# Shaping an antibody against an ester cyclase

The target is an ester cyclase from Pseudomonadota. Its binding site spans strands, loops and helices, mixing positive charges, exposed backbone and small hydrophobic patches.

Target sequence: MSTAELATRLQTERQAVETLYRAFSENNPDLVDSVLAADWDDIPLAPGQGQGPEGIKPIIRSLADAFPDVRIVIHDMVQAPGQVAVRAEITGTHLGELFGIAATGKQVSFRLHEFHALENGRVVTTWHMEDWFGLFLQLGQFPQA

Starting antibody Fv: VH: QVQLVQSGAEVKKPGSSVKVSCKASGYNFERSLTHWVRQAPGQGLEWMGWILVILDKKQYNEKFKGRVTITADKSTSTAYMELSSLRSEDTAVYYCARMDIIGSYWGQGTTVTVSS VL: DIQMTQSPSSLSASVGDRVTITCKASQNIGLFLAWYQQKPGKAPKSLISSPLGSQSGVPSRFSGSGSGTDFTLTISSLQPEDFATYFCQQQGYARKTFGQGTKVEIK

Here is the predicted structure of the unmutated complex.
Amino acid sequence: MSTAELATRLQTERQAVETLYRAFSENNPDLVDSVLAADWDDIPLAPGQGQGPEGIKPIIRSLADAFPDVRIVIHDMVQAPGQVAVRAEITGTHLGELFGIAATGKQVSFRLHEFHALENGRVVTTWHMEDWFGLFLQLGQFPQA
Amino acid sequence: QVQLVQSGAEVKKPGSSVKVSCKASGYNFERSLTHWVRQAPGQGLEWMGWILVILDKKQYNEKFKGRVTITADKSTSTAYMELSSLRSEDTAVYYCARMDIIGSYWGQGTTVTVSS
Amino acid sequence: DIQMTQSPSSLSASVGDRVTITCKASQNIGLFLAWYQQKPGKAPKSLISSPLGSQSGVPSRFSGSGSGTDFTLTISSLQPEDFATYFCQQQGYARKTFGQGTKVEIK
Repeated sequence: MSTAELATRLQTERQAVETLYRAFSENNPDLVDSVLAADWDDIPLAPGQGQGPEGIKPIIRSLADAFPDVRIVIHDMVQAPGQVAVRAEITGTHLGELFGIAATGKQVSFRLHEFHALENGRVVTTWHMEDWFGLFLQLGQFPQA
Repeated sequence: QVQLVQSGAEVKKPGSSVKVSCKASGYNFERSLTHWVRQAPGQGLEWMGWILVILDKKQYNEKFKGRVTITADKSTSTAYMELSSLRSEDTAVYYCARMDIIGSYWGQGTTVTVSS
Repeated sequence: DIQMTQSPSSLSASVGDRVTITCKASQNIGLFLAWYQQKPGKAPKSLISSPLGSQSGVPSRFSGSGSGTDFTLTISSLQPEDFATYFCQQQGYARKTFGQGTKVEIK
């Protein structure tokens, strides 16, 4: 692979991941169809989350319901061919119910760290961790078990 | 680019009302809080309230309870603030703003003068 | 409401001085505090928006620090264009409250 071909691939892969996050920040779930593989694997799945691109769409909508002004802010992105690691932050105002916790009116900011594997310009696997504990500390409440 | 453009200056008599408009562009208006803030001559900033169009939610500063009404028209991306039963101490510059954790964007301000 | 108390209400300083303005919240707001600069006849301009730090295009001489209830804006070397009024604003809730402002004047 030439230097020019590598640079093009990295740019394409960066744009795919940015579009995935834009689907969240814009509450536009259908954006994922252009950047996720049909067999995309989200690890771990949230309780009740279905497989693939159709499975993440209700999650995007639910996050926007709790935080209508939600944004995913990318702080850092580390790339190799077919791999993207993202250090990000989720911000928003808690204006809707989340995990049974009524809206608090609080501004929140919590970390999102993800690793993506890509093939043919599409994300095929995402490994993710959100700082939910930090969020619940900010809200002053924890979900009941 | 984010922009908020407000209606022009107004001169009002005590006991009347004023309605100030704020047209937003360059961002998702219905998913962002639009705030109203006023500043009397030589004074600090005073928050009046906010509206969030997507959830049809509002919150007002208790100080203005019953006198302030904040509305919006999402088809034109325009927020409105109406202040009724005007008094001379309501003379101020009225701002609309998007105040976000990543930054804030303010309208140019609308001067409202209440005089007898 | 969360009350924001700035100190001092005004100060006189010379070009090149280090200026410190403090802001105290009536309750814990975590890191969620913003600083604004306002010149006469103009809308406030955002300088610092915690937790994300300084705004794009803001000179590095402006820095914010603090958490919880006690916050500080520092101008490390005052410039002629920095003579203005500065406000803090809590961002910990959707409703907003502002400090009363600090006027920085030429000595």

HC and LC mark the binder's heavy and light chains, numbered sequentially rather than by an antibody convention. All structures and effects on binding are computed, not measured. The starting design is the current lead until a trial betters it.

## Trial 1: LC tyrosine 93 to tryptophan

Problem: LC Tyr93, in CDR-L3, rests against target Lys106. True or false: tryptophan here weakens predicted binding.

Solution: False; predicted binding is about as good, and the current lead stays. Tryptophan also meets target Lys106, so the larger ring apparently adds little.

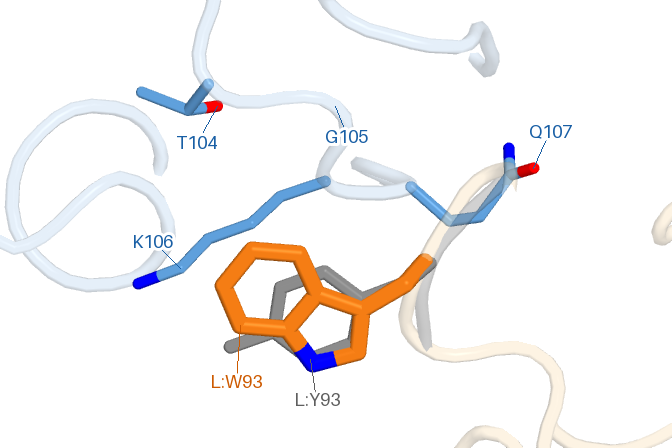
LC tyrosine 93 (gray) to tryptophan (orange), with target Thr104 through Gln107 in blue. Dashes in these pictures mark polar contacts in a single prediction; the text goes by what most predictions agree on, which may be fewer bonds.

## Trial 2: HC lysine 57 to histidine and isoleucine 101 to valine

Problem: HC Lys57 (CDR-H2) hydrogen-bonds to target Leu95's backbone, while HC Ile101 (CDR-H3) touches target Thr91 and Gln107. Do histidine and valine, respectively, reduce the modelled hold?

Solution: Yes, the modelled hold is greatly reduced, and both are discarded. No reliable structure emerges. Shorter side chains may miss their partners, but neither replacement can be blamed individually.

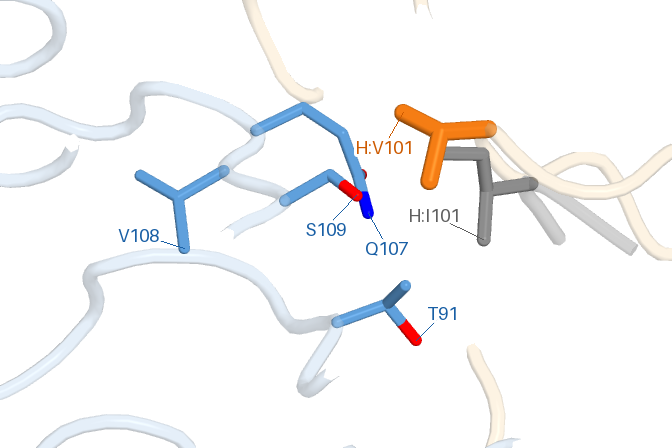
HC isoleucine 101 to valine, with target Thr91 and Gln107.

## Trial 3: LC tyrosine 93 to aspartate

Problem: Aspartate replaces the ring lying against target Lys106. Is this an improvement over the current lead?

Solution: No, it is a predicted step backward, with uncertain placement. In this setting, an opposite charge seemingly cannot make up for the ring's packing.

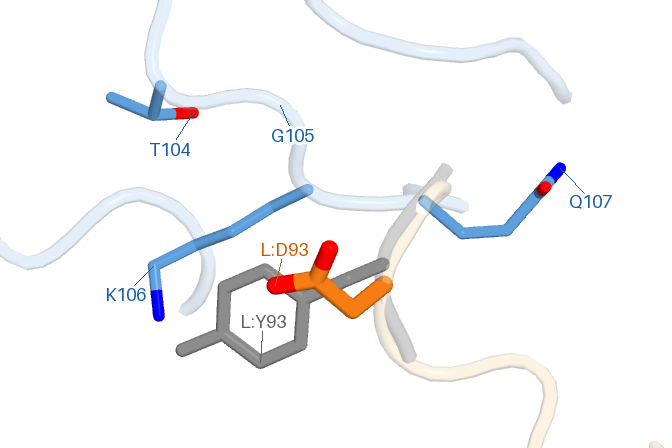
LC tyrosine 93 to aspartate, with target Thr104 through Gln107.

## Trial 4: HC arginine 98 to glutamate

Problem: HC Arg98, in CDR-H3, lies near another positive residue, target Arg71. Would glutamate change predicted binding?

Solution: Yes, the variant is expected to bind more weakly, so arginine stays. No dependable contacts explain why removing apparent repulsion hurts; perhaps arginine supports the loop's shape.

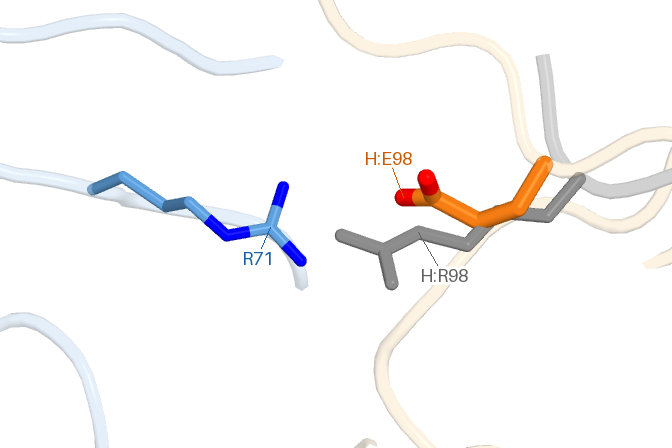
HC arginine 98 to glutamate, with target Arg71.

## Trial 5: HC leucine 52 to phenylalanine and aspartate 100 to arginine

Problem: HC Leu52 (CDR-H2) contacts target Pro68, and HC Asp100 (CDR-H3) grazes target Arg71. True or false: phenylalanine and arginine, respectively, boost computed affinity.

Solution: False; computed affinity falls sharply, and the pair is dropped. The geometry is unresolved. Crowding at target Pro68 or repulsion from target Arg71 could each contribute.

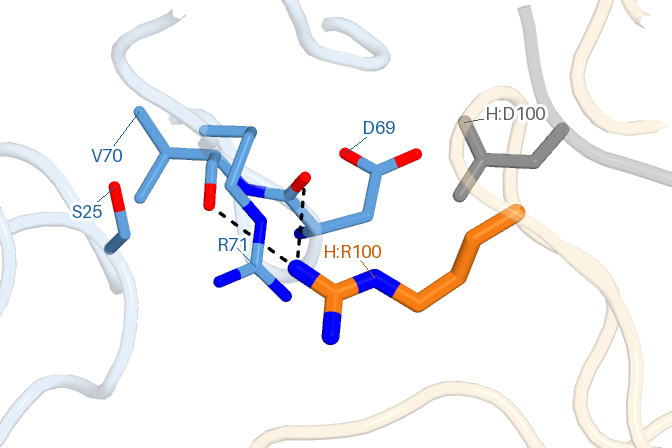
HC aspartate 100 to arginine, with target Asp69 and Arg71.

## Trial 6: HC isoleucine 101 to glutamine

Problem: HC Ile101 sits against target Thr91 and Gln107. Does glutamine impair predicted binding?

Solution: Yes, predicted binding is impaired, so isoleucine remains. The new contacts are uncertain, but a flexible polar chain may cover these strands less well than a branched hydrophobic one.

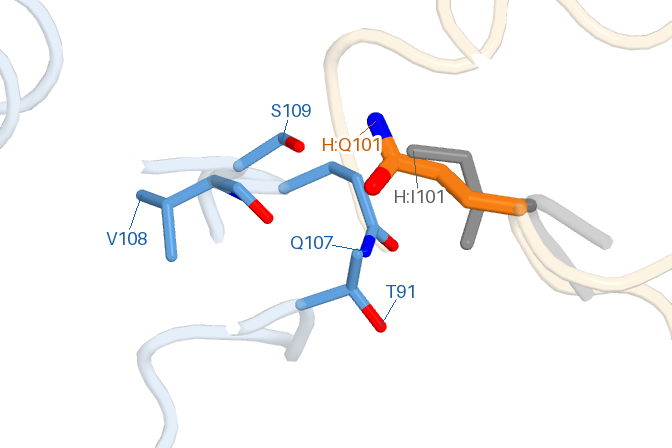
HC isoleucine 101 to glutamine, with target Thr91 and Gln107.

## Trial 7: LC tyrosine 93 to leucine

Problem: Leucine takes the ring's place beside target Lys106. True or false: modelled binding falls short of the current lead's.

Solution: True, it is predicted to bind less well, and tyrosine stays. The complex cannot be modelled reliably, though the result suggests hydrophobicity alone cannot substitute for a flat ring in this design.

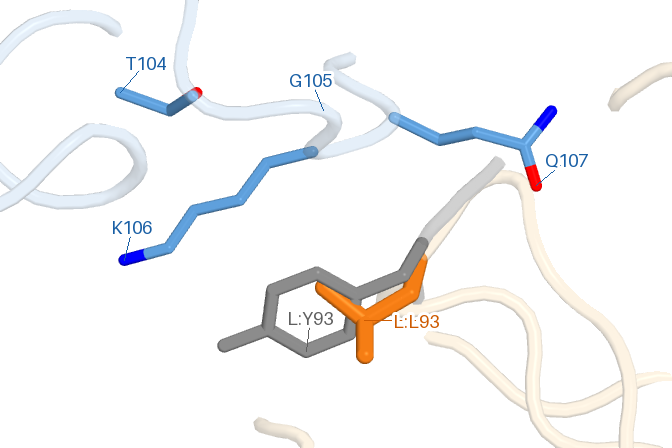
LC tyrosine 93 to leucine, with target Thr104 through Gln107.

## Trial 8: HC arginine 31 to isoleucine

Problem: HC Arg31, in CDR-H1, touches target Asn27 and hydrogen-bonds to target Pro68's backbone. Does isoleucine loosen the predicted hold?

Solution: Yes, the predicted hold is much looser, so arginine is retained. No trustworthy arrangement appears. Isoleucine's short side chain cannot donate that hydrogen bond, a plausible cause.

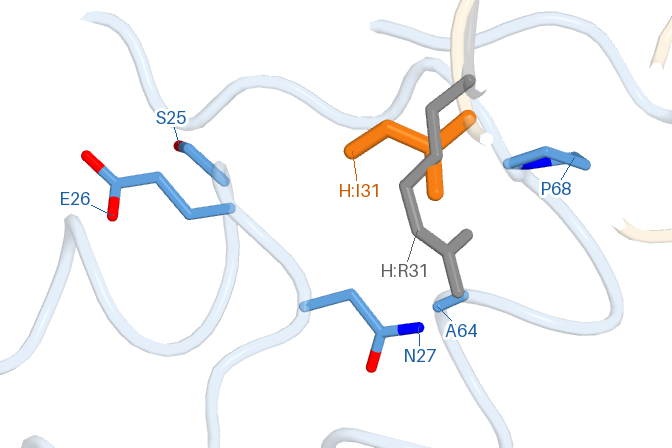
HC arginine 31 to isoleucine, with target Asn27 and Pro68.

## Trial 9: LC glycine 92 to aspartate

Problem: LC Gly92, in CDR-L3, shares a backbone-to-backbone hydrogen bond with target Gln107. Is aspartate an improvement?

Solution: Yes, a large predicted improvement, making this the current lead. Aspartate keeps that bond and adds a salt bridge to target Lys106, probably the main gain.

Elsewhere, HC Leu33 gains contact with target Asp69, HC Ile101 with target Ser109, and LC Phe32 with target Gln138. HC Leu33, Leu55 and Lys57 release target Leu95.

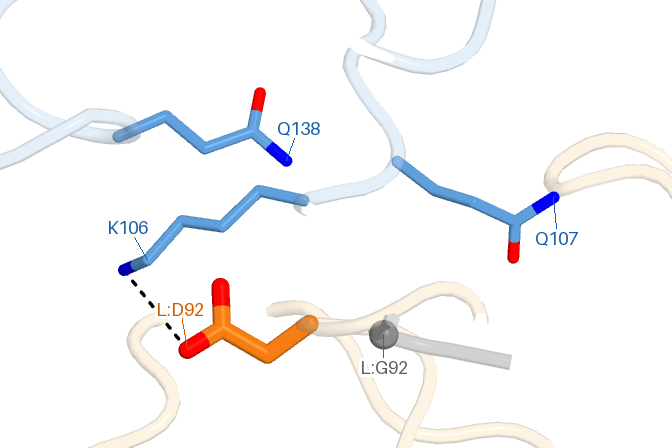
LC glycine 92 to aspartate, with target Lys106, Gln107 and Gln138.

## Trial 10: HC methionine 99 to leucine and LC glycine 30 to leucine

Problem: The backbone of HC Met99 (CDR-H3) hydrogen-bonds to target Gln107; LC Gly30 (CDR-L1) has no consistent target partner. Would leucine at both positions alter predicted binding?

Solution: Yes, it is predicted to be stronger, and both join the current lead. HC Leu99 preserves the backbone bond, while LC Leu30 brushes target Leu137 and Gln138. These faint additions explain little, and the credit cannot be divided.

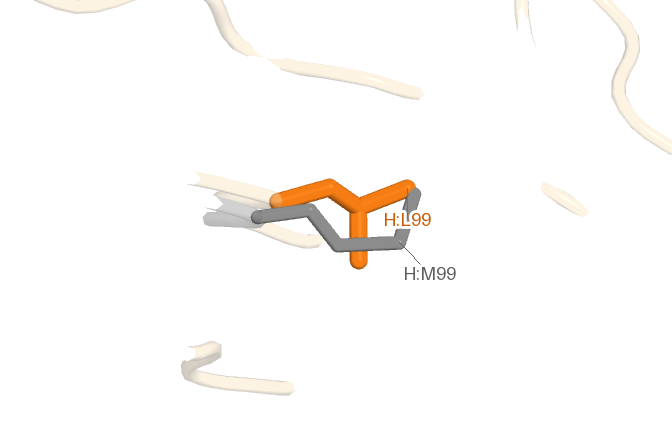
HC methionine 99 to leucine, with no target residue near enough to draw.

## Trial 11: LC phenylalanine 32 to lysine

Problem: LC Phe32, in CDR-L1, leans on target Gln138. True or false: lysine boosts computed affinity.

Solution: True, computed affinity rises, and lysine is carried forward. It keeps that contact and hydrogen-bonds to target Gln107's backbone, something the ring cannot do and a likely source of the benefit. HC Ile101 gains packing against target Val108, as does LC Asp92 against target Lys106, while LC Pro51 leaves target Ser109.

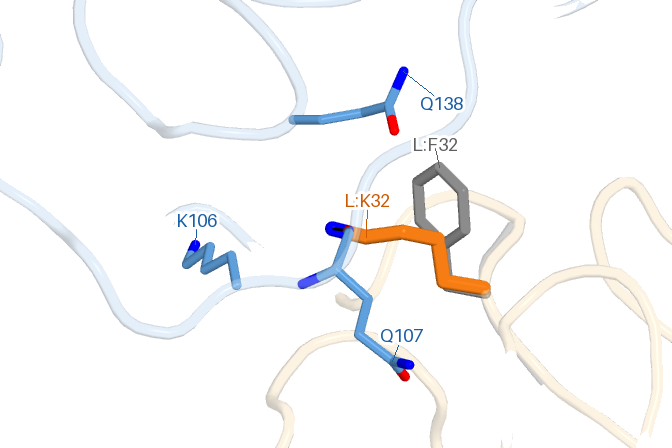
LC phenylalanine 32 to lysine, with target Lys106, Gln107 and Gln138.

## Trial 12: LC tyrosine 93 to aspartate

Problem: LC Tyr93 still rests on target Lys106. Does aspartate impair predicted binding in the current lead?

Solution: No; predicted binding is essentially intact, though the replacement is not adopted. Aspartate only skims target Gly105 and Gln107, and LC Leu30 settles against target Leu137. The contacts acquired since trial 3 may make the ring dispensable.

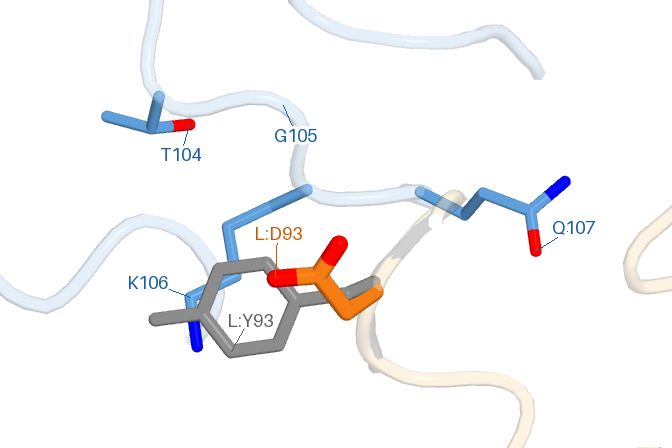
LC tyrosine 93 to aspartate, with target Thr104 through Gln107.

## Trial 13: HC isoleucine 102 to histidine and LC proline 51 to alanine

Problem: HC Ile102 (CDR-H3) touches target Val73; LC Pro51 (CDR-L2) now lacks lasting target contact. True or false: with histidine and alanine, respectively, predicted binding drops below the current lead's.

Solution: True, it is expected to bind less well, and neither is kept. Histidine instead contacts and hydrogen-bonds to target Glu89, while HC Ile101 loses target Thr91. Lost packing may outweigh the new bond, or removing proline may loosen its loop.

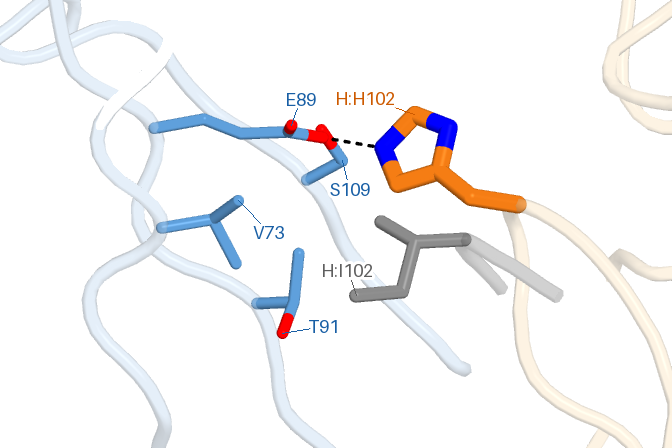
HC isoleucine 102 to histidine, with target Val73, Glu89 and Thr91.

## Trial 14: HC leucine 99 to glutamine

Problem: HC Leu99 hydrogen-bonds through its backbone to target Gln107. Does glutamine reduce the modelled hold?

Solution: Yes, the modelled hold is reduced, so leucine stays. Glutamine hydrogen-bonds to target Thr93 and touches target Gln107 but loses the backbone bond that methionine and leucine both allow, apparently a poor exchange.

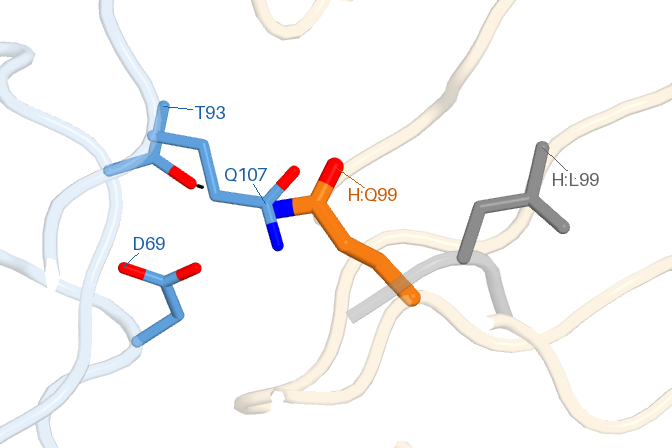
HC leucine 99 to glutamine, with target Asp69, Thr93 and Gln107.

## What this target wants

The best design comes from trial 11 and combines HC Leu99 with LC Leu30, Lys32 and Asp92. It is predicted to bind far better than the start, with a confidently modelled interface.

Final sequence: VH: QVQLVQSGAEVKKPGSSVKVSCKASGYNFERSLTHWVRQAPGQGLEWMGWILVILDKKQYNEKFKGRVTITADKSTSTAYMELSSLRSEDTAVYYCARLDIIGSYWGQGTTVTVSS VL: DIQMTQSPSSLSASVGDRVTITCKASQNILLKLAWYQQKPGKAPKSLISSPLGSQSGVPSRFSGSGSGTDFTLTISSLQPEDFATYFCQQQDYARKTFGQGTKVEIK

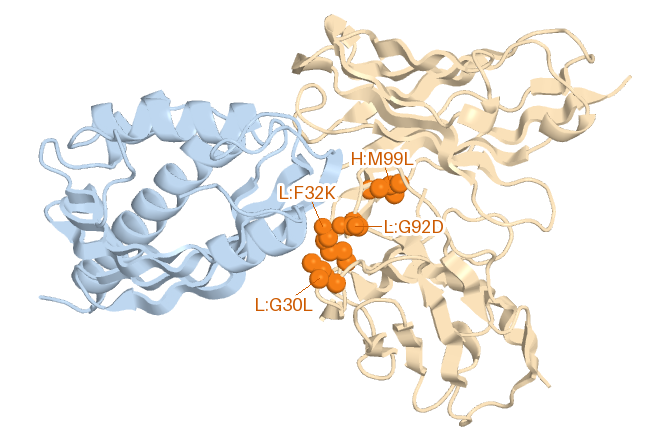
The final complex, with the target pale blue, the binder pale orange and the replaced side chains as orange spheres.

The predictions favor polar partners along the target's Gly105 to Gln107 strand: an acid at LC 92 facing target Lys106, a long hydrogen-bond donor at LC 32, and backbone bonds from LC 92, LC 94 and HC 99. They also favor HC Arg31 reaching target Pro68's backbone and, more tentatively, HC Asp100, which now forms a salt bridge with target Arg71.

Around these, the favored design keeps nonpolar side chains at HC 99, 101 and 102, while HC Trp50 covers target Leu95 and HC Leu52 and Leu55 cover target Pro68. A ring at LC 93 seems to matter less once nearby contacts develop.

The predictions discourage glutamine at HC 99 or 101, trading HC Arg31 for a short hydrophobic residue, and reversing HC Arg98's charge merely because a like charge lies nearby.